Substitutions in a minibinder against a Nudix hydrolase domain-containing protein

The target is a Nudix hydrolase domain-containing protein: MKINDLRFLKVKIEKHPTRDIQLEFLDKPNAIAALILNFKEDKVLLVEQYRPGVSSKLLEIPAGIIENNENPIETLAREVREETGYMFESFEVIYAPKIPLILSPGYTSEELYVYILKLKTEKEKTYEKQLDEGEDLEVVWENLEKVENITNDFKTHYAITLYKNLIKK

The starting minibinder is: ETEDEAIERRYEEKIEELQERLEEVENDDSMSEEDREGAANRIEVMIQYYQYLLREQRKRRARQ

A model of the two together, with the target as the first chain:
């Protein structure tokens, strides 16, 4: 496989603004992620998928790439529906970001919008999940208190810490 | 009023209701700036969601 035949990664090169060197980075679209709580707020929805960067399956909060001509809310609603089977109106918005987070600016352009959502009731209408091509993931409700001990995923830890700070107030 | 027209009216009414709530939050001097901004951000999510639903509904009608 040649570097130019990559399916998932697009490498981009730019000149340093003040040095005579070229810099390389991964040109990635921005993304959303959501901490999704059940009605009682004692469980969160996680997805498990293989991640080549750690050569392992990893438990993470749901996330999705912002596609062309979508704003972050369109992406959020679509990914929540596809991965969970719930329509977006089944959720209360607990937190919405002012600006996206910069993830790894030394090597990728990706920025992340992190939302916190909660199911409005114990009985919300569901639909079948619609996983994107190339997604191989399982969806599980996990006890909120256990999550930080079962995964090292940064966005998952960030979202849980953010949530815990919000409910102290 | 057709079913499609009722759906569009419902989304439009929801957007208007949310826009009124957004204005109330933005003008609420009893809230801290942080709390106003947080509440405004959450309301704006729902405005954008119903605007999206309305656009999709209008596309469906334009195909008919």
């Amino acid at each position: 496989m040649k570097i130019n035949d990559l399916r998932f990664l697009k490498v981009k090169i730019e000149k340093h603004p003040t040095r005579d060197i070229q810099l390389e980075f991964l040109d990635k679209p921005n993304a959303i992620a959501a901490l999704i709580l059940n009605f009682k707020e004692d469980k969160v929805l996680l997805v498990e998928q293989y991640r080549p960067g750690v050569s392992s399956k990893l438990l993470e909060i749901p996330a999705g790439i912002i596609e062309n001509n979508e704003n972050p809310i369109e992406t959020l609603a679509r990914e929540v529906r596809e991965e969970t089977g719930y329509m977006f109106e089944s959720f209360e918005v607990i937190y919405a970001p002012k600006i996206p987070l910069i993830l790894s600016p030394g090597y990728t352009s990706e920025e992340l919008y992190v939302y916190i959502l909660k199911l409005k009731t114990e009985k919300e209408k569901t639909y079948e999940k619609q996983l994107d091509e190339g997604e191989d993931l399982e969806v599980v409700w996990e006890n909120l208190e256990k999550v930080e001990n079962i995964t090292n995923d940064f966005k998952t830890h960030y979202a849980i810490t953010l949530y815990k700070n919000l409910i102290k107030k | 009023e057709t079913e499609d027209e009722a759906i569009e009216r419902r989304y439009e009414e929801k957007i208007e209701e949310l826009q009124e709530r957004l204005e109330e939050v933005e003008n609420d001097d009893s809230m801290s700036e942080e709390d106003r901004e947080g509440a405004a951000n959450r309301i704006e999510v729902m405005i954008q969601y119903y605007q999206y639903l309305l656009r999709e509904q209008r596309k469906r009608r334009a195909r008919q």

All structures and binding outcomes here are computed predictions, and none was measured in an experiment.

What happens when the binder's second helix changes glutamate 37 to arginine, asparagine 41 to threonine and valine 45 to isoleucine? Glu37 forms a salt bridge with target Lys98, Asn41 rests against target Ala96, and Val45 meets target Ile73, Phe88 and Val93. Predicted affinity falls sharply, and the mutant cannot be placed reliably on the target. Charge repulsion or crowding may contribute, but no single substitution can be blamed.

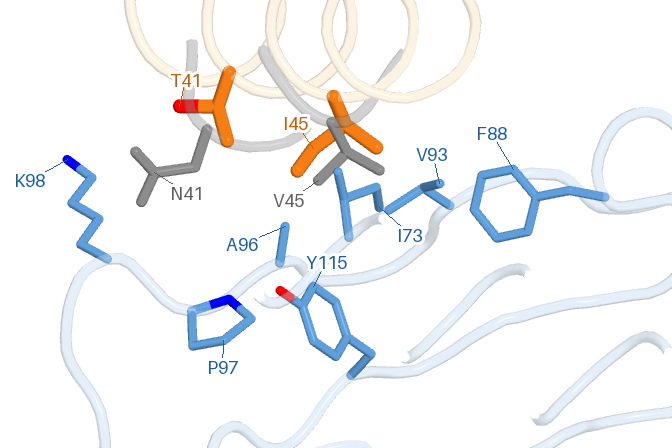
Valine 45 to isoleucine and asparagine 41 to threonine near target Ile73, Phe88, Val93 and Ala96, with old side chains gray, new ones orange and target residues blue. Only one of the repeated predictions is pictured each time, with dashes for its possible hydrogen bonds; a bond that most other predictions lack is treated as absent in the text.

What about changing only the binder's glutamate 37 to aspartate, shortening the partner of target Lys98? Predicted affinity holds steady. Asp37 keeps the salt bridge, so either acid appears able to reach the lysine.

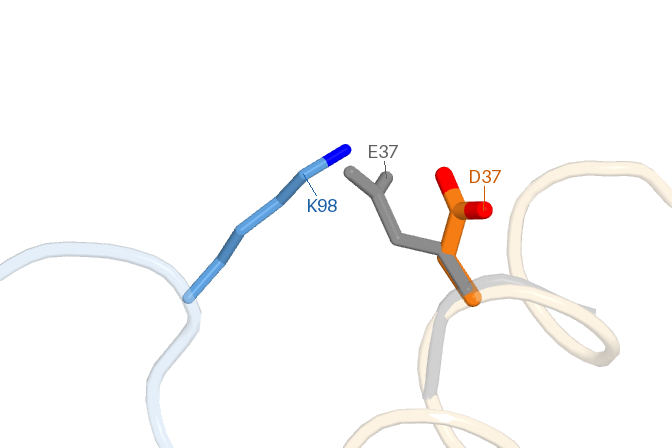
Glutamate 37 to aspartate, beside target Lys98.

Does changing the binder's glutamate 37 to methionine, which removes the charge facing target Lys98, make a difference? Binding is predicted to stay about the same. Met37 only grazes the lysine, suggesting that the salt bridge contributes little.

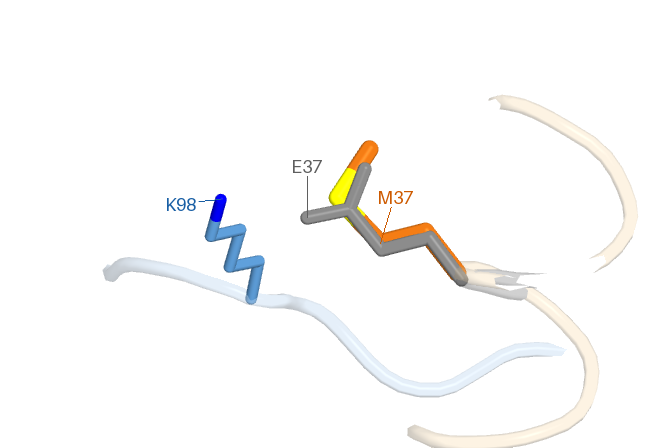
Glutamate 37 to methionine, beside target Lys98.

How does the binder respond to asparagine 41 to arginine, where it touches target Ala96? This substitution is predicted to improve binding, and the mutant becomes the current lead. Arg41 hydrogen-bonds to the Ala96 backbone and lies against target Lys98. Binder Glu37 loses contact with Lys98, and binder Glu34 loses its salt bridge to target Lys169. The long arginine's hold on the loop backbone probably outweighs these losses, since exposed charge pairs compete with water.

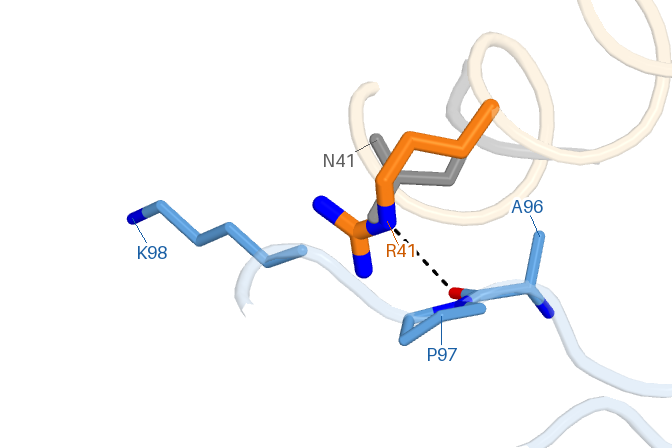
Asparagine 41 to arginine, with target Ala96, Pro97 and Lys98.

What follows from alanine 6 to arginine in the binder's first helix, where alanine has no lasting target contact? Predicted affinity is essentially unchanged. Arg6 does not engage the target either.

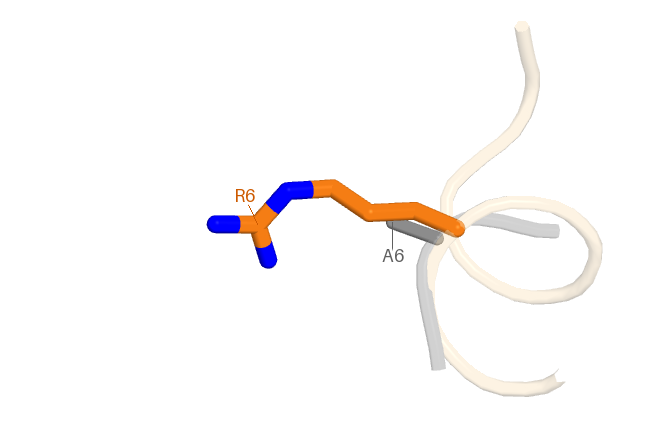
Alanine 6 to arginine, with no target residue close enough to draw.

How does the binder fare with glutamate 44 to aspartate, tyrosine 52 to leucine and glutamine 64 to arginine together? Tyr52 leans on target Glu74, while the other two make no steady contact. The mutant is expected to be a stronger binder and becomes the current lead, carrying all three substitutions forward alongside Arg41. Leu52 still meets Glu74, and Asp44 and Arg64 remain unengaged. The smaller leucine may fit better, but the contacts do not explain the gain or show which substitution produces it.

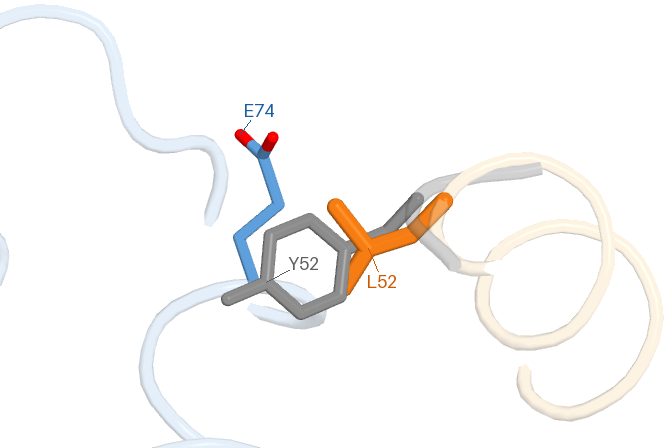
Tyrosine 52 to leucine, beside target Glu74.

What is the effect of changing the binder's tyrosine 49 to arginine, tyrosine 50 to valine and leucine 52 to tyrosine? Tyr49 lies against target Ala77, Phe88 and Glu89 and hydrogen-bonds to Glu89. Tyr50 brushes that glutamate, and Leu52 meets target Glu74. The combination is predicted to impair binding severely, leaving no trustworthy model of the complex. Losing the Tyr49 ring from a partly hydrophobic surface is a plausible cause, though its effect is not isolated.

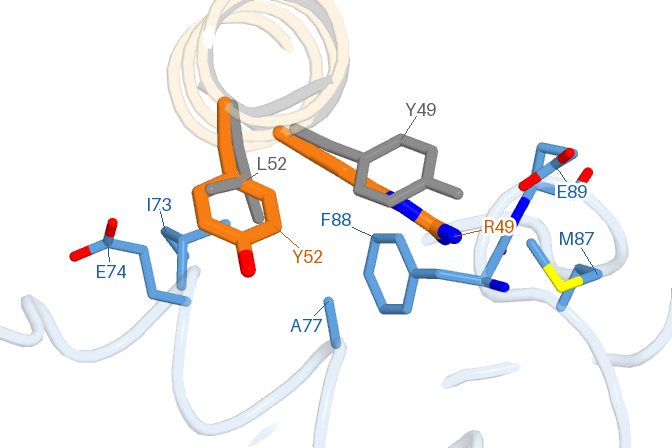
Tyrosine 49 to arginine and leucine 52 to tyrosine, laid onto the earlier design's pose near target Glu74, Ala77, Phe88 and Glu89.

Does arginine 10 to tyrosine matter, at a site in the binder's first helix with no steady target contact? The mutant is expected to bind about as well as the current lead. The new ring finds no partner on the target.

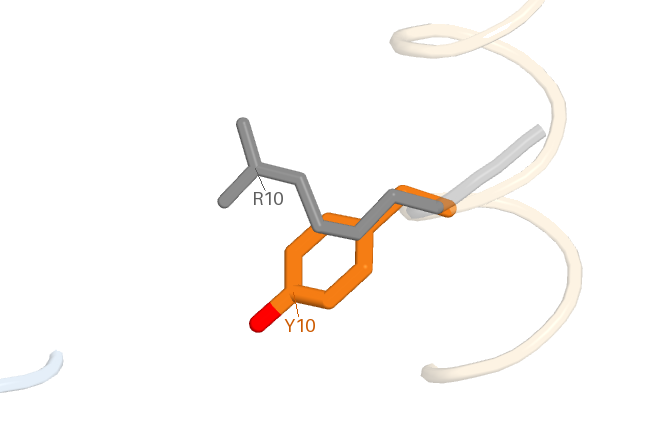
Arginine 10 to tyrosine, with no target residue within drawing range.

What comes of changing the binder's arginine 42 to isoleucine, where it lies along the target strand at Val93, Ile94 and Tyr95? Predicted affinity falls. Ile42 touches the same residues, but binder Val45 and Met46 both lose contact with Val93. The short, branched side chain may seat the helix differently from arginine's long, flexible stem, loosening the neighboring packing.

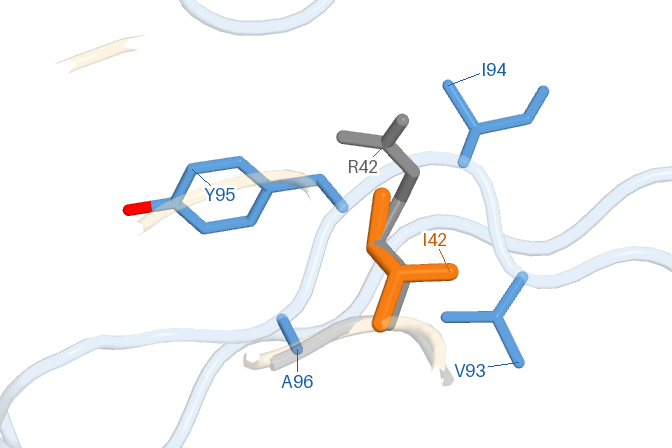
Arginine 42 to isoleucine, with target Val93, Ile94, Tyr95 and Ala96.

And what of the binder's arginine 41 to tyrosine, replacing the side chain that bonds to the backbone of target Ala96 and touches Lys98? This mutant is expected to be a weaker binder. Tyr41 still meets Lys98, and binder Glu37 regains its salt bridge there, but the backbone hydrogen bond is gone. That bond, rather than bulk alone, seems to be what makes arginine useful here.

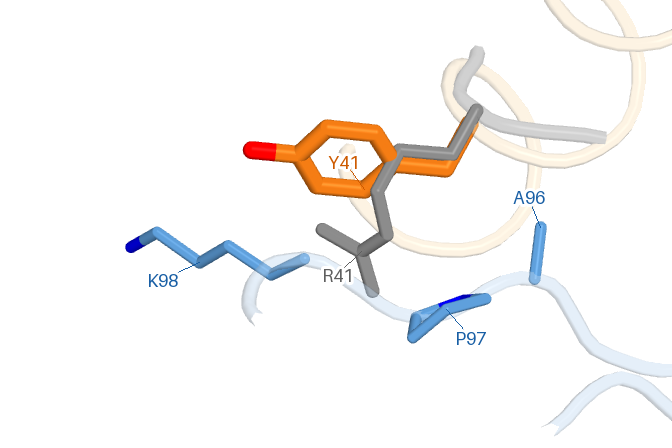
Arginine 41 to tyrosine, with target Ala96, Pro97 and Lys98.

What results when the binder combines arginine 41 to glycine, arginine 42 to histidine and tyrosine 49 to glutamate? The original residues respectively hold the target's Ala96 loop, its Val93 to Tyr95 strand, and the patch of Ala77, Phe88 and Glu89. Predicted affinity drops steeply, and no dependable bound arrangement emerges. Glycine cannot make arginine's side-chain hydrogen bond and may destabilize the helix, while Glu49 could repel target Glu89. Their separate effects are unknown.

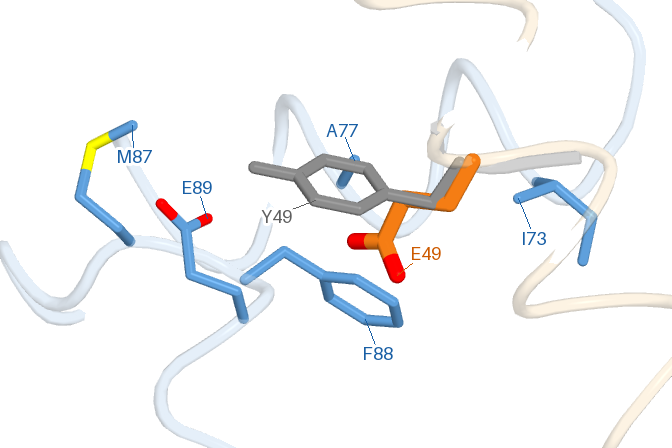
Tyrosine 49 to glutamate, laid onto the earlier design's pose near target Ala77, Phe88 and Glu89.

Does reversing a charge in the binder's first helix, glutamate 20 to arginine, have an effect when Glu20 has no steady target partner? Predicted binding is much the same. Arg20 also lacks a partner, probably lying too far away for its charge to matter.

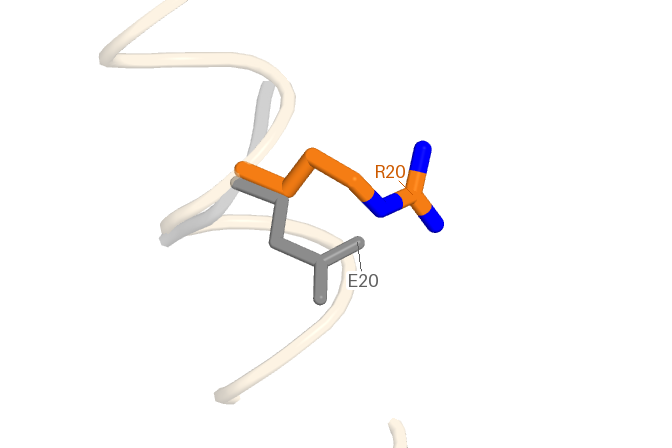
Glutamate 20 to arginine, with no target residue near enough to show.

How does the binder take tyrosine 50 to tryptophan, where the tyrosine only skims target Glu89? Predicted affinity stays level. Trp50 makes fuller contact with Glu89, but a larger ring against a charged residue apparently adds little.

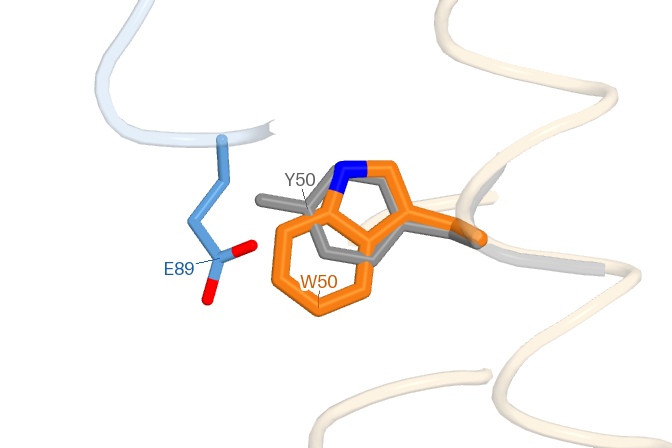
Tyrosine 50 to tryptophan, beside target Glu89.

What if the binder changes alanine 6 to arginine, glutamate 16 to alanine and arginine 58 to lysine, all sites without lasting target contact? No appreciable change in binding is predicted. None of the new side chains engages the target.

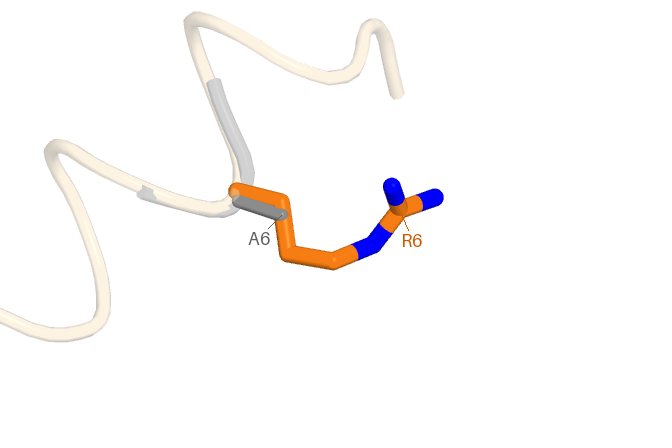
Alanine 6 to arginine, with no target residue nearby to draw.

What does arginine 58 to lysine do alone, at a noncontacting site late in the binder's second helix? Expected affinity remains similar. Lys58 keeps the positive charge and likewise forms no steady contact.

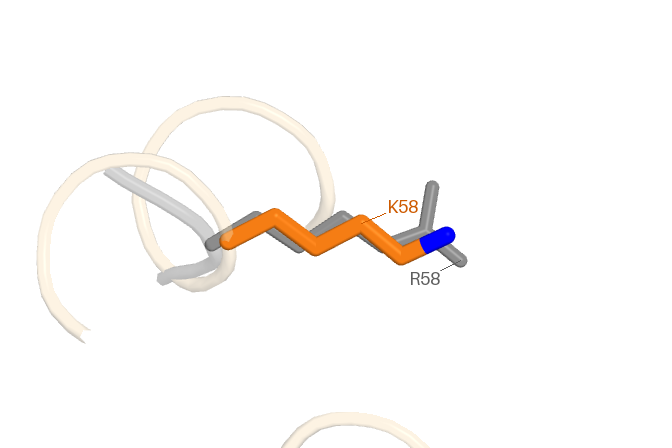
Arginine 58 to lysine, with no target residue close enough to show.

What does glutamate 16 to alanine do alone, at a site in the binder's first helix with no target partner? It too is predicted to be neutral. Ala16 stays out of the interface, and the lost charge appears dispensable.

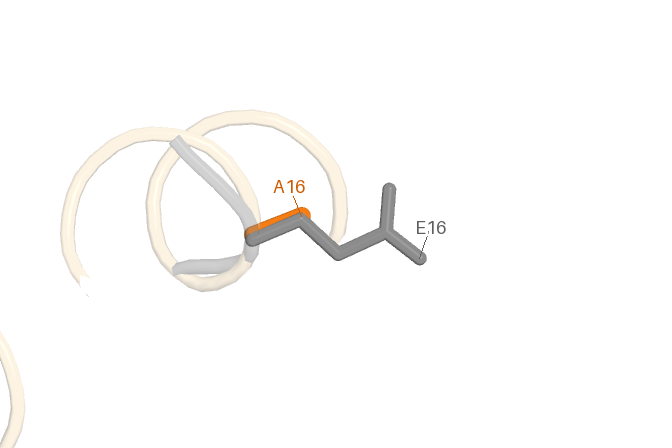
Glutamate 16 to alanine, with no target residue in drawing range.

The best design overall carries asparagine 41 to arginine, glutamate 44 to aspartate, tyrosine 52 to leucine and glutamine 64 to arginine. It is expected to be a much stronger binder than the starting design, and its interface is modelled with confidence.

Its sequence is: ETEDEAIERRYEEKIEELQERLEEVENDDSMSEEDREGAARRIDVMIQYYQLLLREQRKRRARR

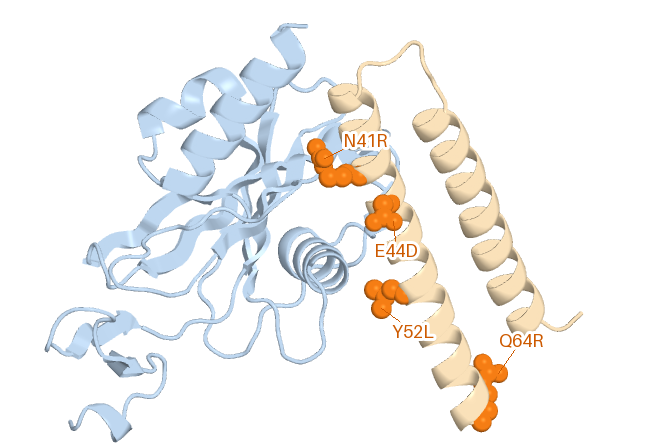
The whole final complex, with the target pale blue, the binder pale orange and side chains that differ from the start as orange spheres.

The predictions favor an interface carried by the binder's second helix. They favor arginine at 41, bonding to the backbone of target Ala96, and arginine at 42, lying along target Val93 to Tyr95. Hydrophobic Val45 and Met46 cover target Phe88 and Val93, with Val45 also reaching Ile73. Tyr49 supplies a ring for target Ala77 and Phe88 and a hydrogen bond to Glu89. Farther along, binder Gln48 hydrogen-bonds to target Asn71, while binder Leu52 touches target Glu74 and binder Arg55 forms a salt bridge with it. Among these positions, only 41 and 42 are tested singly.

The predictions argue against tyrosine at binder position 41, isoleucine at 42, and the combinations that replace Val45 or put a charge at 49. They show little to gain from a salt bridge to target Lys98, a larger ring at binder position 50, or the substitutions tried in the first helix.